Q: What surface does this minibinder cover on its target, thiopurine S-methyltransferase from Oceanospirillaceae?

A: A broad, largely hydrophobic stretch of strands, plus neighbouring loops and helices. All structures and binding outcomes here are computed predictions, not measurements.

Q: Here is the target: MLWLAEQGYQVVGVELSEIAAKDFFAENGLTADVTDQSINGSQFLLYQCHQCAISIWVGDFFKFETDVFDALYDRAALIALPESMRPAYLAHCQALLKNGSNGLIITVVYDQTLASGPPFSVQPEELTSLWSGPLVKAGEIELIEQEPRWKSKGLTSFKEQFWRW

And the starting binder: RLRLYRLSRGDNSLLLATAESEDFSPILPKNTDENSERIRLFPDRVEIDLRIAGEDFHFEFRPANR

In silico complex, binder last:
């Protein structure tokens, strides 16, 4: 987050926990103004950094609304969610995207009969069924040799897959 | 820990969805020789450069109406 702001971007984060927002500022030696805000009847805290163009909203992501986006990059977010939350998460992401948007979603694939998440395995069939637009598999990489924890559970494959539109 | 960001450059905007967790290594970038992530937002495109387990990947997105 901080290194993105140092590149000249305006950075707006959404956190579920006020502790996470406070930790970010403390860990980076930054300070913020904190205000109460309401979006769609849901209460949020807004942390606005004094030193750089970073804002953090603390509240329920599923109630957060803002201007729509041209693109999505999802790495380690979708696979952090249990299966029951993924439909609503992806639907909300799509509602935040403009028509004709572009994007990249990175998933992991492994045998969940041998191990469980997080990170959770999101199979191609699940992702394509939940995403209401076209998806193209742009690539993958096998990582089982870099995952000793997963290998010790009997996995012979642990892949990241790249999905774009 | 789930994190969502808006990055903006001119009229171009990117929703960045990520998490930070030890349980996600090497999925999460650590800015090492073997694993890195660079996201660049330009007025007309997004560029994403990943190094995962020493292998490089490049992605470029251009808005359909630009």
């Amino acid at each position: 987050m901080l290194w993105l702001a140092e590149q000249g971007y305006q950075v707006v984060g959404v956190e579920l926990s006020e502790i996470a927002a406070k930790d970010f500022f403390a860990e980076n030696g930054l300070t913020a103004d904190v205000t109460d805000q309401s979006i769609n009847g849901s209460q949020f805290l807004l942390y606005q950094c004094h030193q750089c163009a970073i804002s953090i909203w603390v509240g329920d992501f599923f109630k957060f609304e803002t201007d729509v986006f041209d693109a999505l990059y999802d790495r380690a977010a979708l696979i952090a969610l249990p299966e029951s939350m993924r439909p609503a998460y992806l639907a909300h992401c799509q509602a935040l995207l403009k028509n004709g948007s572009n994007g990249l979603i990175i998933t992991v694939v492994y045998d969940q009969t041998l191990a469980s998440g997080p990170p959770f395995s999101v199979q191609p069939e699940e992702l394509t069924s939940l995403w209401s637009g076209p998806l193209v598999k742009a690539g993958e990489i096998e990582l089982i040799e870099q995952e000793p924890r997963w290998k010790s559970k009997g996995l012979t494959s642990f892949k990241e897959q790249f999905w774009r539109w | 820990r789930l994190r969502l960001y808006r990055l903006s450059r001119g009229d171009n905007s990117l929703l960045l969805a990520t998490a930070e967790s030890e349980d996600f290594s090497p999925i999460l970038p650590k800015n090492t020789d073997e694993n890195s992530e660079r996201i660049r937002l330009f007025p007309d495109r997004v560029e994403i450069d990943l190094r995962i387990a020493g292998e490089d990947f490049h992605f470029e997105f251009r808005p359909a109406n630009r």

Is the binder's Thr18→Val + Ile27→Leu + Ile39→Pro variant stronger? Thr18 and Ile27 hydrogen-bond to target Arg75, Ile27 fills a hydrophobic patch, and Ile39 touches target Tyr73.

A: No, it's predicted weaker. Both hydrogen bonds disappear and Leu27 reaches less of the patch. Proline may also disturb its strand.

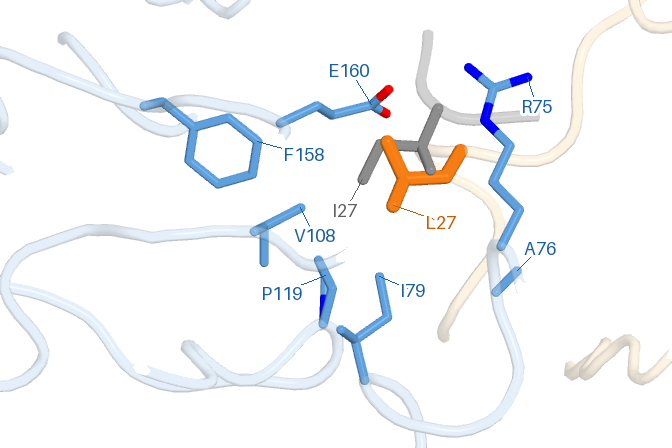
Ile27→Leu near target Arg75 and Ile79, with the old side chain gray, the new orange and target residues blue. Dashes in these pictures mark polar contacts in a single prediction; the text follows the consensus of the predictions, so the two can differ.

Q: Does Leu4→Ile + Asn12→Tyr + Leu41→Ile leave binding intact? In order, the originals touch target Val14 and Phe61, graze Asp70, and contact Tyr9.

A: Yes, predicted binding is essentially untouched, so the start stays. Tyr12 lies against target Asp70 and Ala71, perhaps offsetting the lost Val14 packing.

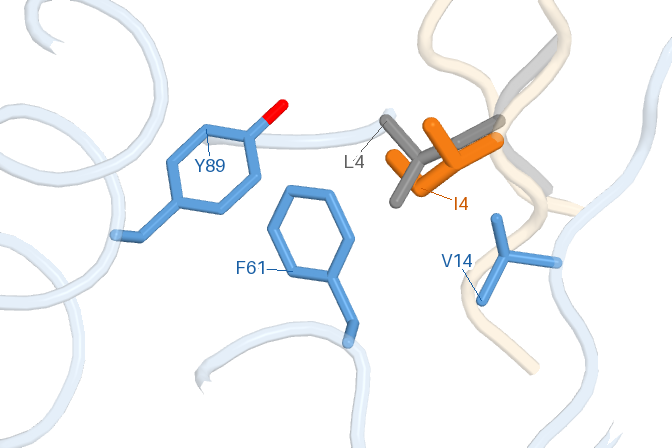
Leu4→Ile beside target Val14, Phe61 and Tyr89.

Q: Does Ala19→Met + Phe24→Ile + Glu37→Tyr + Leu50→Trp help or hurt? Phe24 nestles against target Ile79 and Pro119; Glu37 salt-bridges target Arg75, which Ala19 and Leu50 graze.

A: It hurts predicted binding badly. No reliable arrangement emerges, so contacts cannot explain why.

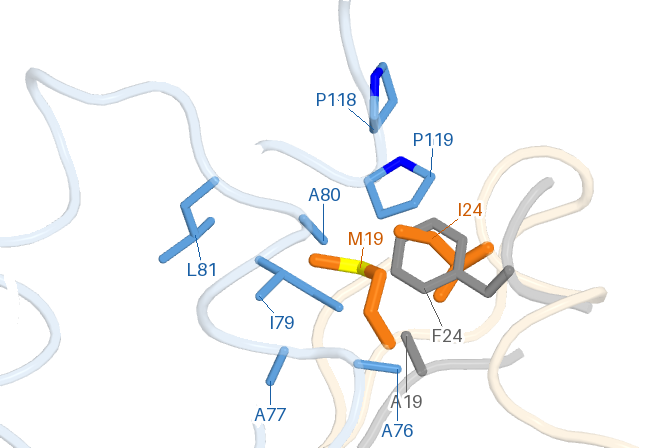
Phe24→Ile and Ala19→Met near target Ala76, Ile79 and Pro119.

Q: Is Tyr5→Gly + Leu7→Phe + Asp11→Arg stronger? Tyr5 touches target Met1 and Val11, Leu7 meets target Tyr9, and Asp11 skims target Lys98.

A: No, it's modelled as weaker. Gly5 loses the ring's packing and may loosen the strand, while Phe7 trades target Tyr9 for Val11.

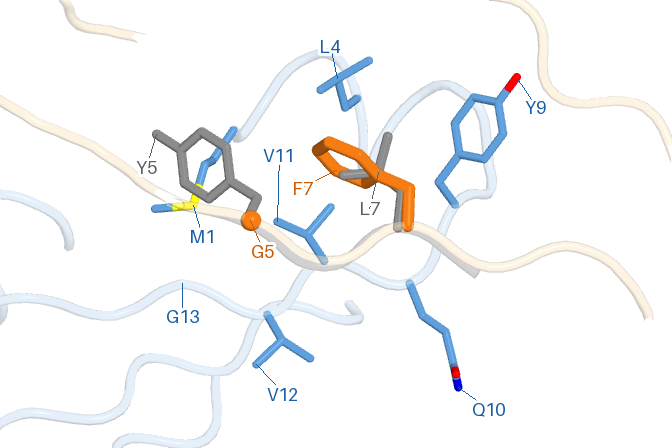
Leu7→Phe and Tyr5→Gly near target Met1, Tyr9 and Val11.

Q: Does binding survive Leu14→Val + Leu41→Val + Phe59→Leu? These positions contact target Leu72, Tyr9 and Phe162, respectively.

A: No, predicted binding is severely impaired, with no trustworthy placement. Shrinking several hydrophobic side chains may remove too much packing.

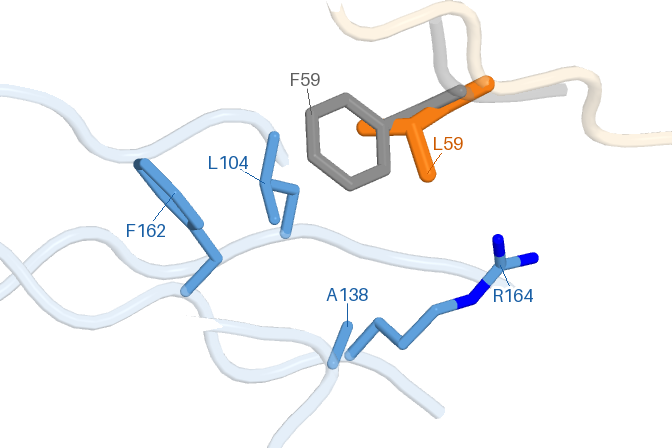
Phe59→Leu beside target Leu104 and Phe162.

Q: Does Asn12→Phe + Phe24→Leu + Arg62→Pro help or hurt? Asn12 grazes target Asp70, Phe24 covers the target's Ile79 patch, and Arg62's backbone bonds to target Asn102.

A: It helps in the prediction, becoming the best design so far. Phe12 covers target Asp70 and Ala71, while Leu24 and Pro62 lose contacts. Tyr12 made similar contacts without a gain, so the cause is unclear.

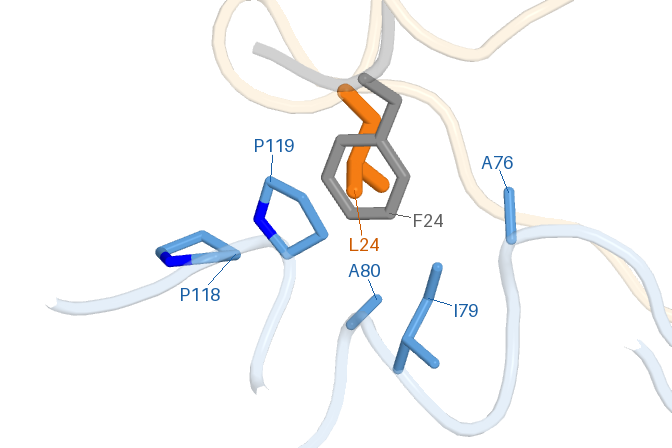
Phe24→Leu near target Ile79, Pro118 and Pro119.

Q: On that background, is Leu4→Phe + Leu7→Ile + Phe12→Val + Glu55→Arg stronger? The originals touch target Phe61, Leu4, Ala71 and Ile141, respectively.

A: No, it's expected to bind about as well, and isn't kept. Phe4 adds target Val14 and Tyr89, possibly balancing the packing that Val12 gives up.

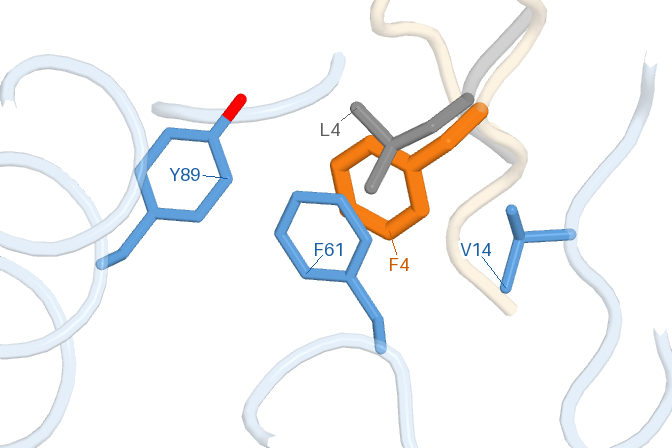
Leu4→Phe among target Val14, Phe61 and Tyr89.

Q: Does Leu4→Phe + Leu16→Tyr + Ile27→Val leave binding intact? Their respective target partners include Phe61, Tyr73 and Ile79.

A: Yes, and predicted binding improves, so all three carry forward. Phe4 again extends its reach, now with Phe12 retained; Tyr16 adds target Leu4; Val27 preserves its position's contacts. Broader aromatic packing plausibly helps, though no mutation is isolated.

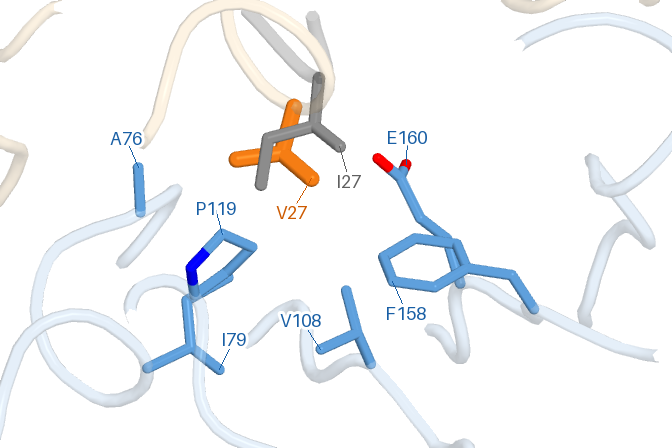
Ile27→Val near target Ile79, Pro119 and Phe158.

Q: Does Arg9→Glu + Ala17→Lys + Glu60→Leu help or hurt? Arg9 touches target Tyr9, Ala17 pairs with the target backbone at Tyr73 and Arg75, and Glu60's backbone bonds to target Arg164.

A: It hurts greatly in the model. The binder sits differently, with Glu9 and Lys17 lacking stable partners. Lysine may be too long for alanine's place.

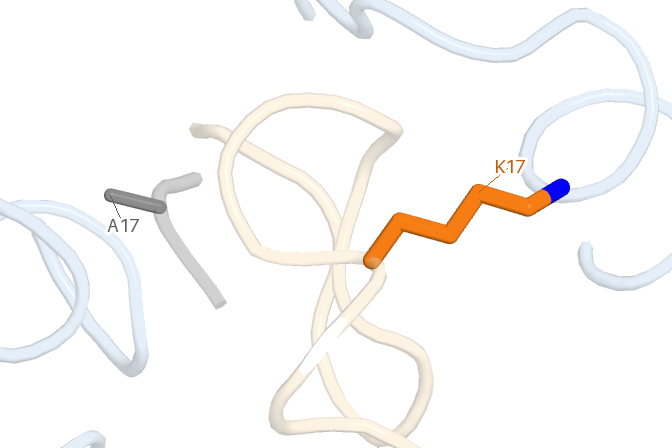
Ala17→Lys, with the old binder overlaid on the new placement and no target residue near enough to draw.

Q: Is Leu15→Glu + Ile39→Met + Leu41→Trp + Glu55→Ile stronger? Leu15 sits among target Phe69, Leu72 and Leu96; the others touch target Tyr73, Tyr9 and Ile141.

A: No, it's predicted far weaker. The binder relocates, Trp41 meets target Val11 and Ile54, and position 15 loses its strand pairing. Burying glutamate among hydrophobic residues is probably costly.

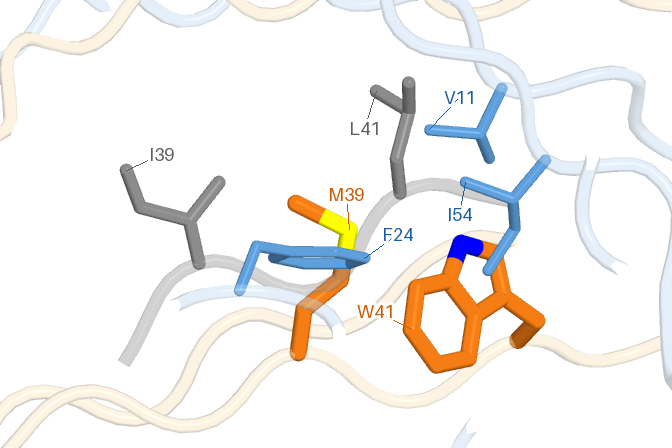
Leu41→Trp and Ile39→Met near target Val11 and Ile54, with the old binder overlaid on the new placement.

Q: Does Arg6→Pro + Pro26→Gln + Glu37→Gln + Glu55→Arg preserve binding? In order, the originals pair with target Val12, touch Trp150, salt-bridge Arg75 and contact Ile141.

A: Yes, and computed binding improves, making this the best design so far. Pro6 loses the pairing but retains target Phe69, Gln26 meets target Pro119, and Gln37 hydrogen-bonds to target Tyr73 and Arg75. Arg55 keeps the same partner. These contacts don't readily explain the gain.

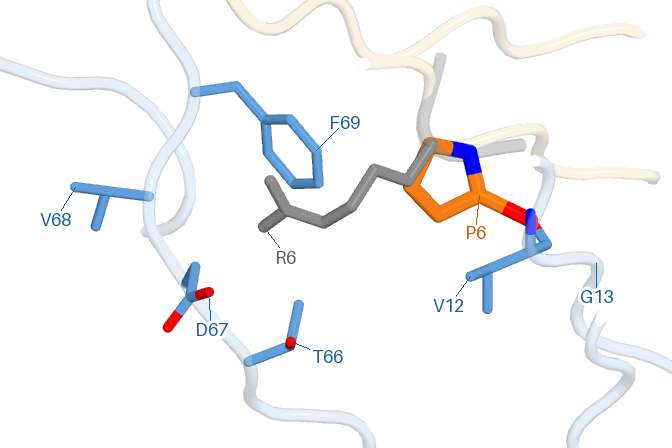
Arg6→Pro beside target Val12, Asp67 and Phe69.

Q: From there, does Ala19→Pro + Leu28→Phe + Ala53→Leu help or hurt? The first two positions lie by target Ala76, the third against target Gln146.

A: It hurts predicted binding sharply, although each new side chain adds packing. Binder Val27 loses its hydrogen bond to target Arg75, suggesting that bulk or proline's rigidity displaces the binder's helix.

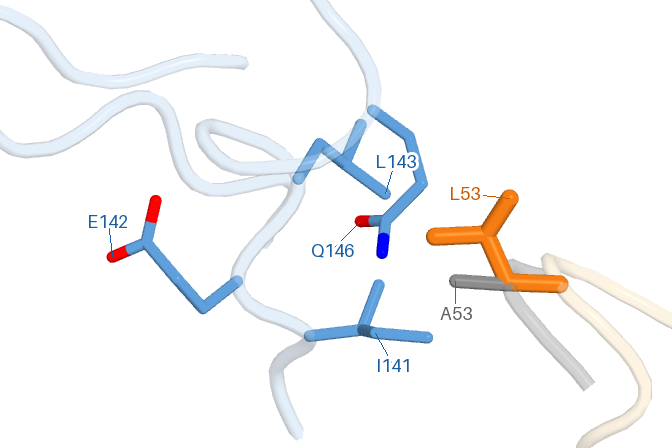
Ala53→Leu near target Ile141, Leu143 and Gln146.

Q: Is Leu2→Ile + Arg3→Gly + Leu14→Asn stronger? Leu2 touches target Leu81 and Tyr89, Arg3 salt-bridges target Glu15, and Leu14 meets target Ala71 and Leu72.

A: No, it's modelled as much weaker and docks differently. The salt bridge vanishes and polar Asn14 has no lasting contact; either loss could contribute.

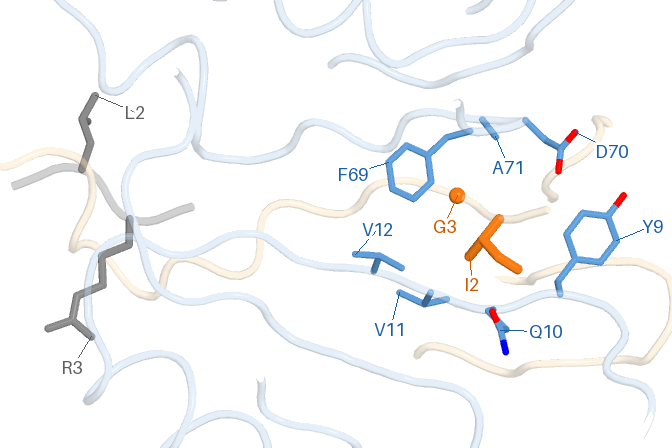
Leu2→Ile and Arg3→Gly near target Tyr9 and Phe69, with the old binder overlaid on the new placement.

Q: Does Tyr5→Met + Leu14→His + Leu50→Val leave binding intact? Tyr5 brushes target Val11; the leucines contact target Leu72 and Phe162.

A: No, predicted binding falls steeply. In a rearranged complex, Met5 takes over the pairing with target Ala71 and Tyr73, and His14 disengages. Every Leu14 replacement so far accompanies a large loss, suggesting leucine matters, though it never changes alone.

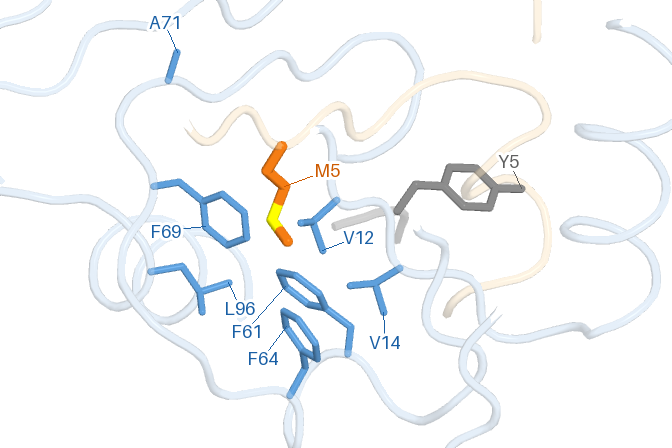
Tyr5→Met near target Phe69 and Ala71, with the old binder overlaid on the new placement.

Q: Does Ser13→Gly + Ile48→Trp + Pro62→Gln + Pro63→Tyr help or hurt? Ser13 hydrogen-bonds to target Asp70 and Ala71, Ile48 touches target Tyr73, and both prolines skim target Asn102.

A: It hurts heavily in the prediction, leaving the placement uncertain. Glycine may loosen the paired strand, and tryptophan may crowd the interface.

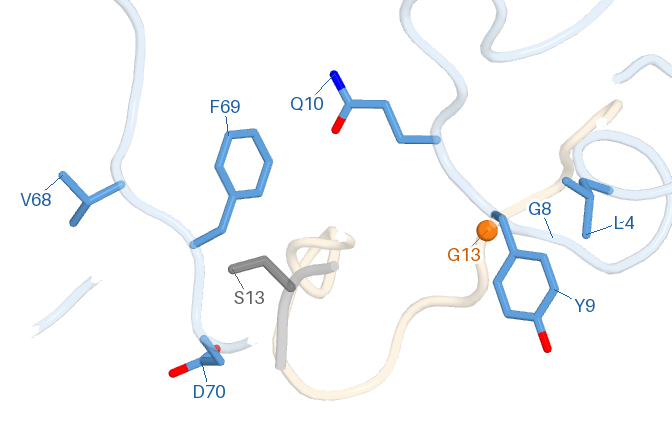
Ser13→Gly near target Phe69 and Asp70, with the variant overlaid on the earlier design's placement.

Q: Is Pro6→Phe + Leu50→Pro + Phe59→Trp stronger? Pro6 rests on target Phe69, the others on target Phe162.

A: No, it's predicted far weaker, without a dependable docking. Proline lacks a backbone hydrogen-bond donor and may break the strand at position 50.

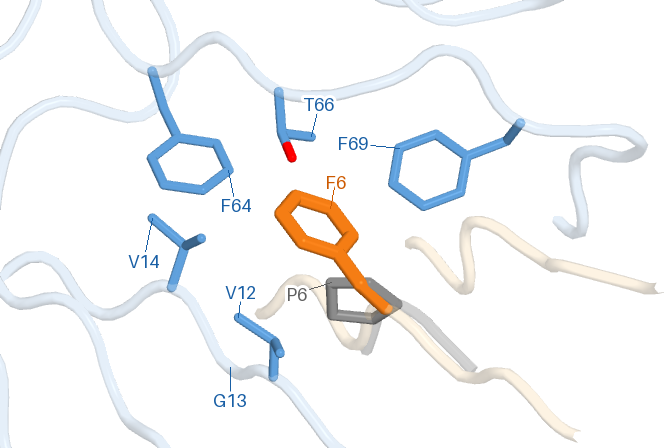
Pro6→Phe near target Val12, Phe64 and Phe69.

Q: Does binding withstand Leu15→Phe + Ile52→Tyr + Phe57→His + Glu60→Tyr? Leu15 touches target Phe69 and Leu72, Ile52 and Phe57 cover target Ile141 and Phe162, and Glu60 bonds to target Arg164.

A: No, computed binding is greatly impaired. Phe15 and Tyr52 gain contacts, but the binder shifts, His57 loses target Ile141 and Tyr60 detaches. The added rings may fit poorly together.

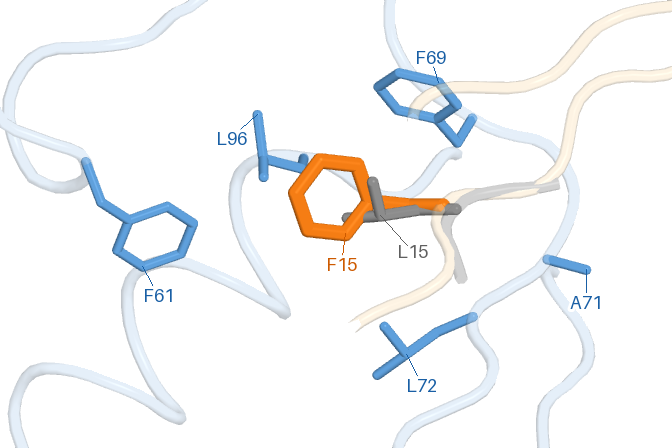
Leu15→Phe among target Phe61, Phe69, Leu72 and Leu96.

Q: Which design is best overall?

A: The one carrying Leu4→Phe + Arg6→Pro + Asn12→Phe + Leu16→Tyr + Phe24→Leu + Pro26→Gln + Ile27→Val + Glu37→Gln + Glu55→Arg + Arg62→Pro. It is predicted to bind far better than the start, with a confidently modelled interface.

Its sequence is: RLRFYPLSRGDFSLLYATAESEDLSQVLPKNTDENSQRIRLFPDRVEIDLRIAGRDFHFEFPPANR

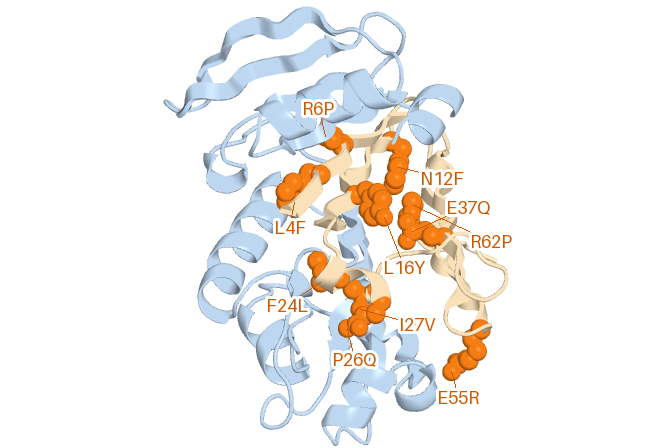
The final complex, with the target pale blue, the binder pale orange and side chains differing from the start as orange spheres.

Q: What does this target want from a binder?

A: The predictions favor a binder strand at positions 13–17 paired with target Asp70 through Arg75, with serine at 13, leucines at 14 and 15, and small alanine at 17. Around it, they favor aromatics at binder positions 4, 12 and 16, modest aliphatic side chains at 24 and 27, and a polar partner for target Arg75 at 37. Hydrophobic residues at binder positions 50, 52, 57 and 59 cover target Phe162 and its neighbours.

Since the mutations come in groups, these individual preferences are inferences. The predictions argue against charge at 15 or 17, polar residues at 14, and several bulky additions at once. Glycine and proline in strands usually accompany losses, with binder Pro6 the exception.